User: What is the target?

Model: It is a negative transcriptional regulator of a copper transport operon from Lactobacillaceae, possibly just one domain of the protein.

User: Here are the sequences of the target and a 72-residue minibinder.

Target: MTNVNLKKEPISNAEWRVMRIIWSLGSATTAEVIENLDQQEDWQPSTVKTLMRRLENKGYLTDDGVVRGRSFAPLISESDAMLSAGDDLFSSMCAMKKGMVLTHLVEDTDISKSDIDEMITILTAKKVDAPDMVACDCLPGKGMACK

Starting binder: GVLEVLDKMAFLQGNYRRDLERGRERFARARAAGNTAKMREVAAEVEEQRRGFLTASPNLERRLRQAIAALQ

The predicted pose of the binder on its target:
């Protein structure tokens, strides 16, 4: 199997801004991305072109090979990219404290009624077999060694 | 080159497979809960992901043909 992680390398905030535009449009030329960037920020065309090239090199975009008016399309859906980024961030955290982080984010983030219902369904099922506490995993082989 | 394009094609297909798997799980859960609003939202997301796949796939097929042609 080829390495299917043509890695979802972390991307910068500027690169996220570009990707969100391209996902919204479905595909885009550099000019179309520039047209949809916030006019309050001074985006130079050369900067946008560099960002799009970096996204292509990181495997987030592919182009159509056209010499003029080249169009770029995403290789990953917005949902998959956002979930992967969240998973990556969460994987670096202490296992014992992830519940606290999730609780904070739920309180602090605007979420829809249908999302809340989905969360309640998941949490209700999960609680049936949930442990009384989650062990720390900061030190390999130590278990509850997190001080 | 040819390997670069093949890697990108495999990446696109793997990402789309994950999208479909996630859609199936979320739709089934919403249906079991009687959450018809969520069912519609998931279906719309799946259709958008399908359109994205169909937009990117022809680009990679064209680039594969070009890379193979360059080998003579």
């Amino acid at each position: 199997m080829t390495n299917v992680n043509l890695k979802k390398e972390p991307i910068s905030n500027a690169e996220w801004r570009v990707m969100r535009i391209i996902w919204s449009l479905g595909s885009a030329t550099t000019a179309e991305v520039i047209e949809n960037l916030d006019q309050q920020e001074d985006w130079q065309p050369s900067t946008v072109k560099t960002l799009m090239r970096r996204l292509e090199n990181k495997g987030y975009l592919t182009d159509d090979g056209v010499v003029r008016g080249r169009s770029f399309a995403p290789l990953i859906s917005e949902s998959d990219a956002m979930l992967s980024a969240g998973d990556d961030l969460f994987s670096s955290m202490c296992a014992m404290k992830k519940g606290m982080v999730l609780t904070h984010l739920v309180e602090d983030t605007d979420i829809s009624k249908s999302d809340i219902d989905e969360m309640i369904t998941i949490l209700t099922a999960k609680k049936v077999d949930a442990p009384d506490m989650v062990a720390c995993d900061c030190l390999p082989g130590k278990g509850m060694a997190c001080k | 080159g040819v390997l670069e394009v093949l890697d990108k094609m495999a990446f696109l297909q793997g990402n789309y497979r994950r999208d479909l798997e996630r859609g199936r799980e979320r739709f089934a859960r919403a249906r079991a809960a009687g959450n018809t609003a969520k069912m519609r939202e998931v279906a719309a997301e799946v259709e958008e992901q399908r359109r994205g796949f169909l937009t990117a796939s022809p680009n990679l097929e064209r680039r594969l043909r070009q890379a193979i042609a360059a080998l003579q």

Where does the binder sit?

Model: Its two helices lie across the target's strand and loop surface around Thr62 and Leu75, and reach target helices bearing Asp80 and Glu118. Every structure and binding verdict here is computed, with no experimental measurement behind it. Each trial modifies the best design so far, the incumbent, and is compared with it.

User: Trial 1 makes the binder substitutions Arg26Ser and Arg29Leu. Both arginines form salt bridges with target Glu118, and Arg29 also rests on target Thr121 and Ile122. Does the binder become less sticky?

Model: No, it is predicted to be about equally sticky, so the start remains the incumbent. Ser26 only grazes target Glu118, while Leu29 lies against Glu118, Thr121 and Ile122. Nonpolar contact may compensate for the lost salt bridges.

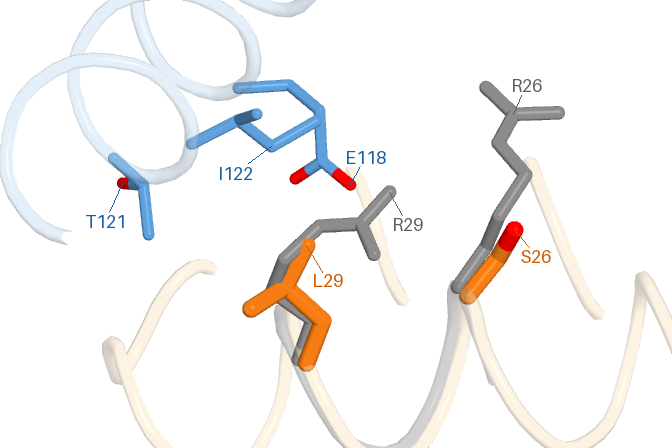
Arg29Leu and Arg26Ser by target Glu118, Thr121 and Ile122, with old side chains gray, new ones orange and target residues blue. In every panel, a dashed line is a polar contact in that particular model; a bond that most other predictions lack is treated as absent in the text.

User: Trial 2 tries Arg29Asp at that same patch, with Glu41Met. Glu41 hydrogen-bonds to target Ser114, near the like-charged Asp115. What's the binding verdict?

Model: Unfavorable: much weaker predicted binding, and the pair is dropped. Neither new residue holds on to the target, and binder Arg26 loses its salt bridge. Target Glu118 probably repels the aspartate, though Met41 may contribute.

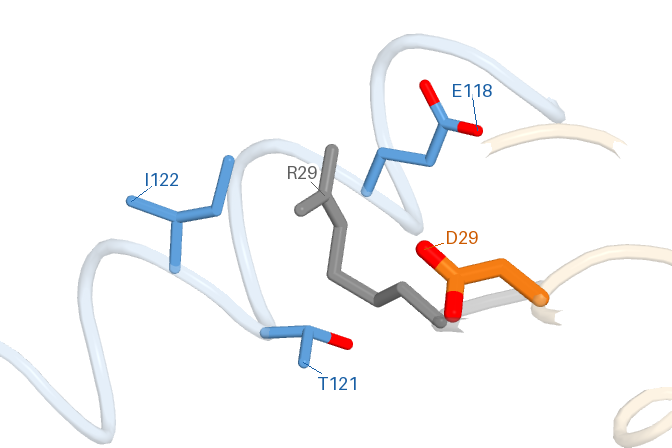
Arg29Asp by target Glu118, Thr121 and Ile122.

User: Trial 3 combines Glu41Ala, removing that bond to target Ser114, with Asn59Phe. Asn59 touches target Asp63 and Asp64. Is the variant affinity-enhancing, affinity-reducing or neutral?

Model: Affinity-enhancing in the prediction, and it becomes the incumbent. Phe59 spreads over target Ser27, Thr62, Asp63, Asp64, Ser71, Phe72 and Ala73, and binder Arg63 and Gln66 gain hydrogen bonds nearby. Ala41 makes no lasting contact. The ring plausibly fills this surface, but removing a charge near target Asp115 could also help.

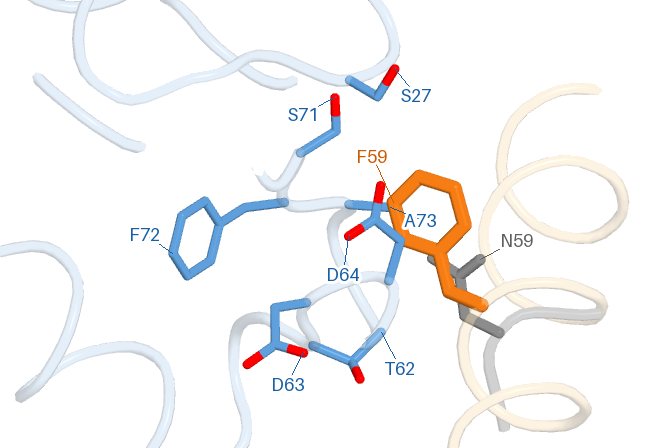
Asn59Phe among target Ser27, Thr62, Asp63, Asp64 and Ser71 to Ala73.

User: Trial 4 is Asn15Phe with Glu45Ser. Asn15 hydrogen-bonds to the target's Leu75 backbone and touches Ile76, and Glu45 bonds to target Ser79. Does this weaken binding?

Model: No, predicted binding looks unaffected, and the incumbent stays. Phe15 meets target Leu6, Lys8, Leu75 and Ile76, but both hydrogen bonds go, and binder Phe11 and Leu60 lose touch with target Leu75. Gains and losses seem to cancel.

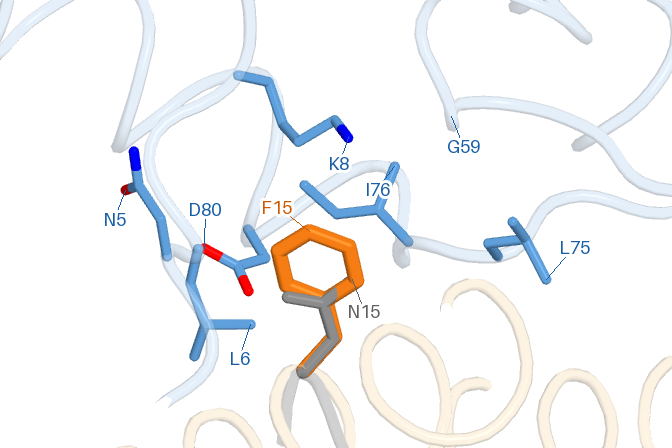
Asn15Phe near target Leu6, Lys8, Leu75 and Ile76.

User: Trial 5 brings Asp19Tyr and Glu21Phe. Asp19 hydrogen-bonds to target Ser77, close to the like-charged Asp80, while Glu21 has no regular partner. Which direction does binding move?

Model: Downward, by prediction, so neither is kept. Tyr19 leans on target Asp80 without the Ser77 bond, and Phe21 stays unengaged. Binder Arg22 also loses its salt bridge to target Asp80 and its contact with Leu83, suggesting that the bulky ring disturbs a polar network.

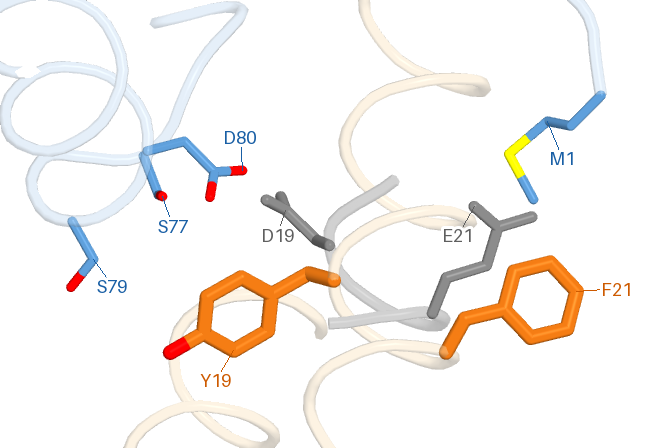
Asp19Tyr and Glu21Phe, with target Ser77, Ser79 and Asp80.

User: Trial 6 has Phe11Trp and Lys38Met. Phe11 lies against target Lys8, Leu75 and Ile76. Lys38 touches target Ser114 and pairs with Asp115 and Glu118. Is the binder less sticky?

Model: No, it is predicted to be stickier, making this the incumbent. Trp11 contacts target Leu6, Lys8 and Leu75 and hydrogen-bonds to the Gly59 backbone, which phenylalanine's ring cannot do. Met38 rests along target Ser114, Asp115 and Glu118 without salt bridges. Either substitution could account for the gain.

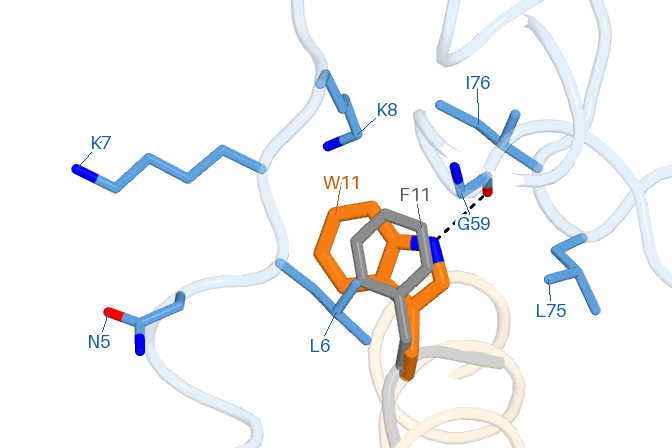
Phe11Trp near target Leu6, Lys8, Gly59 and Leu75.

User: Trial 7 pairs Arg29Glu with Arg62Lys. Arg29 still bridges to target Glu118, and Arg62 hydrogen-bonds to the target's Asp64 backbone. What's the verdict?

Model: Unfavorable: far weaker computed binding, so both are discarded. Glu29 loses hold of the target, Lys62 merely brushes target Asp64 and Val66, and binder Trp11 and Asp19 lose hydrogen bonds. As with aspartate, repulsion from target Glu118 is a likely factor.

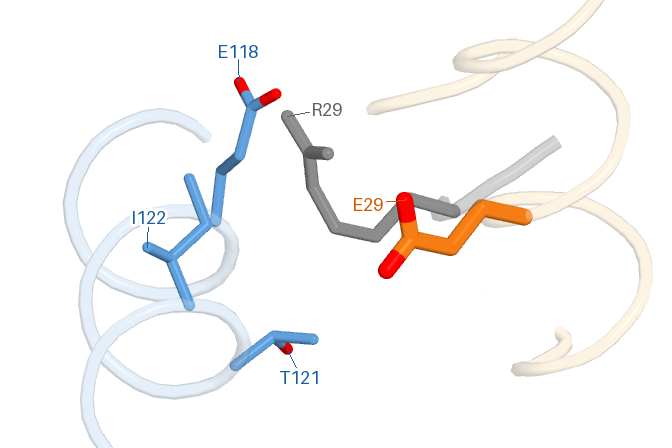
Arg29Glu by target Glu118, Thr121 and Ile122.

User: Trial 8 uses Asp19Leu and Glu45Asp, whose old side chains bond to target Ser77 and Ser79 respectively. How would you classify it?

Model: Affinity-reducing in the model, and the incumbent holds. Leu19 finds no stable partner, and the shorter Asp45 hardly reaches target Ser79. Since serine at 45 was tolerated in trial 4, the missing Ser77 bond is the likelier cause.

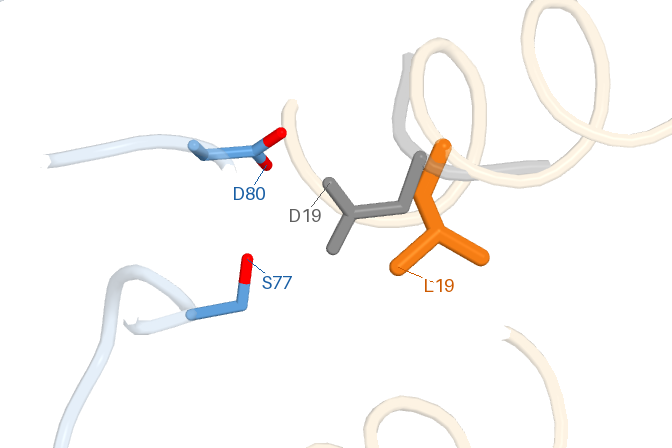
Asp19Leu beside target Ser77 and Asp80.

User: Trial 9 introduces Asp7Tyr and Thr36Glu. Neither old residue touches the target consistently. Does this weaken binding?

Model: No, it strengthens predicted binding, and the variant becomes the incumbent. Neither new residue makes a lasting contact either, so the contacts don't explain the gain.

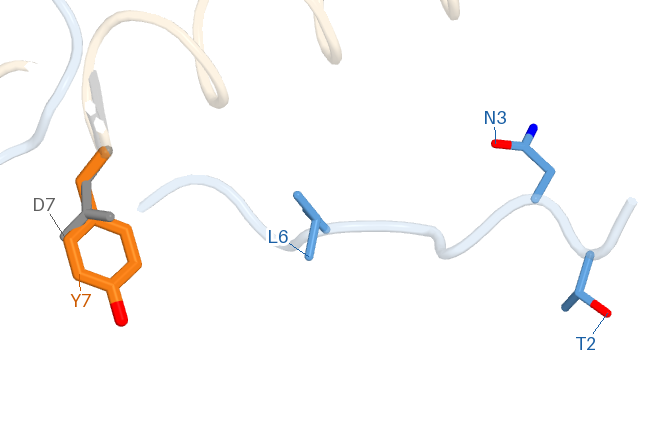
Asp7Tyr with target Thr2, Asn3 and Leu6.

User: Trial 10 is Asp19Glu with Phe59Gln. Asp19 bonds to target Ser77, and Phe59 covers the target surface around Thr62 and Phe72. Which way does binding move?

Model: Sharply downward in the prediction, so both are rejected. Glu19 keeps the Ser77 bond and adds one to that residue's backbone, but presses against the like-charged target Asp80. Gln59 bonds to the target's Asp63 and Ser71 backbones, yet leaves Ser27, Phe72 and Ala73. Extra hydrogen bonds apparently cannot offset the lost ring, the crowded charges, or both.

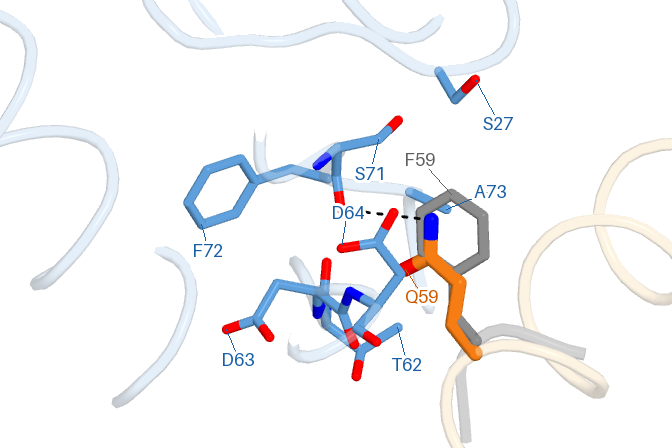
Phe59Gln among target Ser27, Thr62, Asp63, Asp64 and Ser71 to Ala73.

User: Trial 11 makes Arg29Ser and Glu45Asp. Arg29 engages target Glu118, Thr121 and Ile122, while Glu45 now only skims target Ser79. Does the binder become less sticky?

Model: Yes, less sticky as modelled, leaving the incumbent in place. Ser29 just grazes target Thr121, and Asp45 is out of contact. Serine probably fails because it offers neither arginine's charge nor leucine's nonpolar bulk.

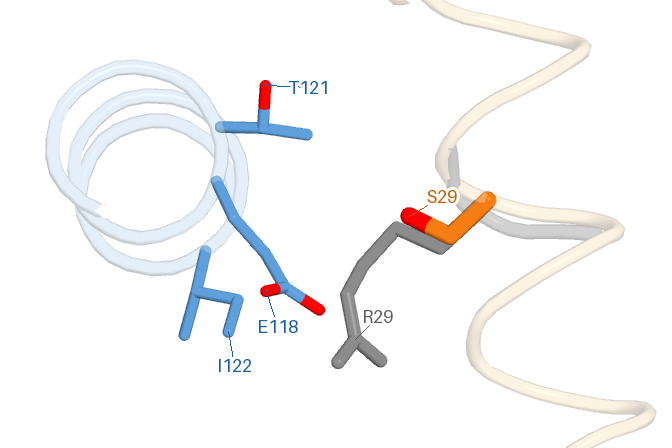
Arg29Ser by target Glu118, Thr121 and Ile122.

User: Trial 12 combines Glu45Leu and Ala56Ile. Glu45 skims target Ser79, and Ala56 lightly touches target Ala73, Pro74 and Leu75. What's the verdict?

Model: Unfavorable: much weaker predicted binding, and neither carries forward. Leu45 remains peripheral. Ile56 presses on target Thr62, Ala73 and Leu75, while binder Phe59 loses target Ser27 and binder Trp11 loses target Ile76. The branched side chain may be too large here, displacing the aromatics.

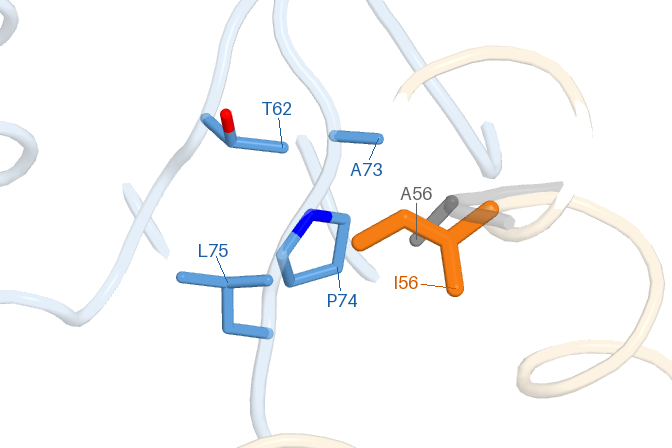
Ala56Ile against target Thr62, Ala73, Pro74 and Leu75.

User: Trial 13 has Asn35Phe and Glu48Asp. Asn35, in the binder's loop, hydrogen-bonds to the target's Ser114 backbone, and Glu48 sits near the like-charged target Glu78. How does it classify?

Model: Strongly affinity-reducing by prediction, so the incumbent stays. The variant has no reliable modelled placement, so its contacts cannot be read. Phenylalanine cannot make asparagine's side-chain hydrogen bond and might upset the loop, but that is conjecture.

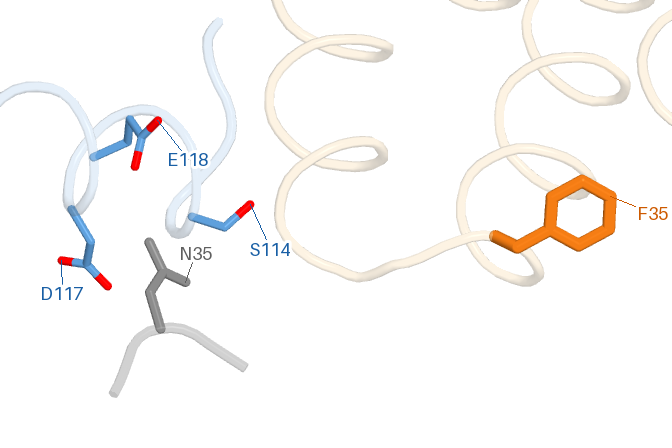
Asn35Phe, laid onto the earlier design's pose, by target Ser114, Asp117 and Glu118.

User: Trial 14 tries Arg18His and Phe59Val. Arg18 pairs with target Asp80, near the like-charged Lys8, and Phe59 spans its broad patch. Does this weaken binding?

Model: Yes, in the prediction it does, and both are dropped. His18 only brushes target Asn3, Leu6 and Asp80, and Val59 retains just target Asp64. Binder Arg63 also loses its links to target Glu56 and Thr62. Valine looks too small, though the lost Asp80 salt bridge may matter too.

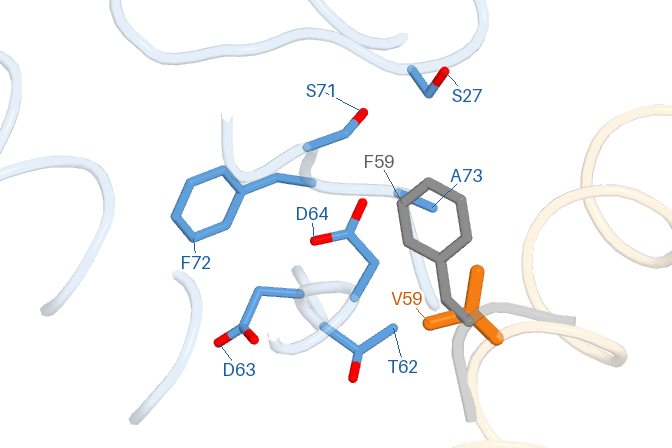
Phe59Val among target Ser27, Thr62, Asp63, Asp64 and Ser71 to Ala73.

User: Trial 15 is Trp11Phe with Met38Arg. Trp11 touches target Leu6, Lys8, Leu75 and Ile76 and bonds to the Gly59 backbone. Met38 lies along target Ser114, Asp115 and Glu118. Which direction does binding move?

Model: Downward, as computed, so the incumbent stands. Phe11 gives up target Gly59 and Ile76. Arg38 bonds to target Ser114 and pairs with Asp115, but binder Asn35 loses its own Ser114 bond. This echoes trial 6, again without separating the two positions.

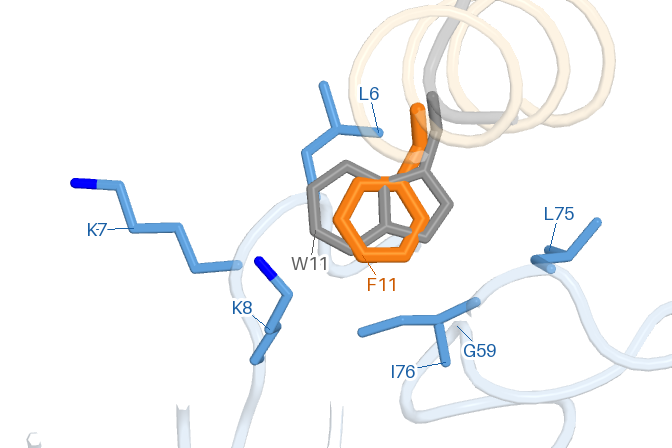
Trp11Phe near target Leu6, Lys8, Gly59, Leu75 and Ile76.

User: Trial 16 brings Glu45Phe and Arg63Lys. Glu45 skims target Ser79. Arg63 pairs with target Glu56, bonds to Thr62 and touches Asp63. Is the binder less sticky?

Model: Yes, it is expected to be less sticky, and neither is kept. Phe45 settles on target Ser79. Lys63 pairs with target Asp63 but leaves Glu56 and Thr62, and binder Trp11 loses its hydrogen bond. Lysine's single amino group probably cannot span partners as arginine's broad tip does.

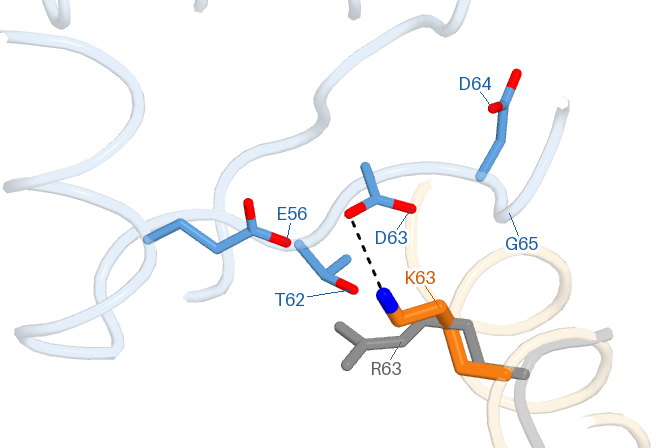
Arg63Lys near target Glu56, Thr62 and Asp63.

User: Trial 17 makes Phe59Leu and Arg62Ala. Phe59 reaches from target Ser27 to Ala73, and Arg62 bonds to the target's Asp64 backbone. What's the verdict?

Model: Unfavorable: weaker predicted binding, so the incumbent is unchanged. Leu59 keeps only target Thr62, Asp63 and Asp64, and Ala62 is out of reach. Binder Arg63 also loses its bond to target Thr62. Hydrophobicity alone seems insufficient at 59, although losing Arg62 may share the blame.

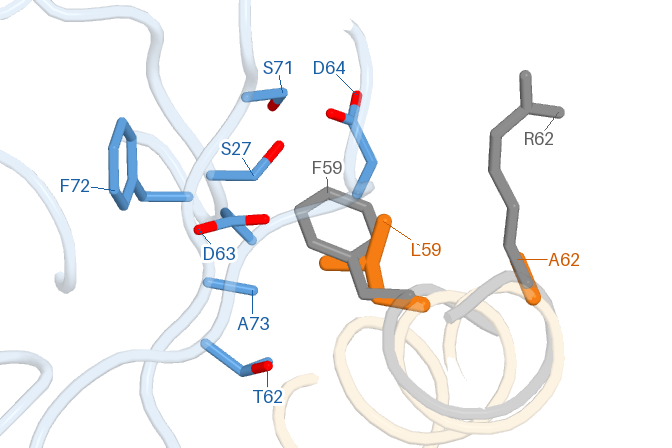
Phe59Leu and Arg62Ala, with target Ser27, Thr62, Asp63, Asp64 and Ser71 to Ala73.

User: Which design is best overall?

Model: The one from trial 9, carrying Asp7Tyr, Phe11Trp, Thr36Glu, Lys38Met, Glu41Ala and Asn59Phe. It is predicted to bind far better than the start, with a confidently modelled interface.

Final binder: GVLEVLYKMAWLQGNYRRDLERGRERFARARAAGNEAMMRAVAAEVEEQRRGFLTASPFLERRLRQAIAALQ

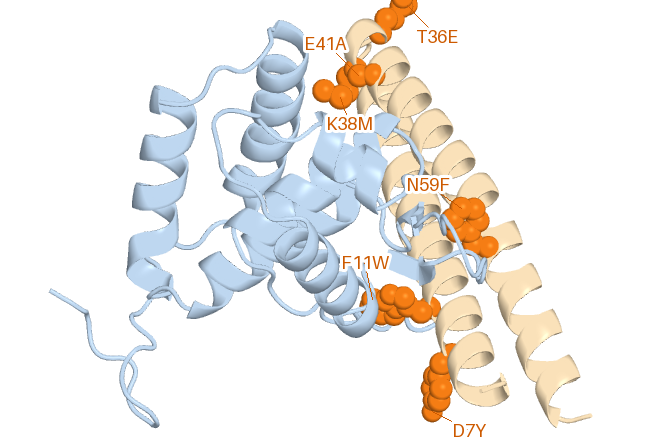
The final complex, with the target pale blue, the binder pale orange and side chains that differ from the start as orange spheres.

User: What does this target want from a binder?

Model: Substitutions came in pairs, so individual preferences are inferences. The predictions favor aromatic anchors at binder positions 59 and 11: phenylalanine over the target's Thr62 and Phe72 surface, and tryptophan against target Leu75, bonding to the Gly59 backbone.

Around these, they favor binder arginines at 18 and 22 for target Asp80, at 62 for the target's Asp64 backbone, and at 63 for target Glu56 and Thr62. Binder Asp19 and Asn35 supply hydrogen bonds to target Ser77 and Ser114. Near target Glu118, they favor methionine at binder position 38 and arginine at 29, where leucine also appears tolerable.

They disfavor acidic or small residues at binder position 29, nonaromatic replacements at 59, losing the hydrogen bond at 19, and probably extra bulk at 35 or 56.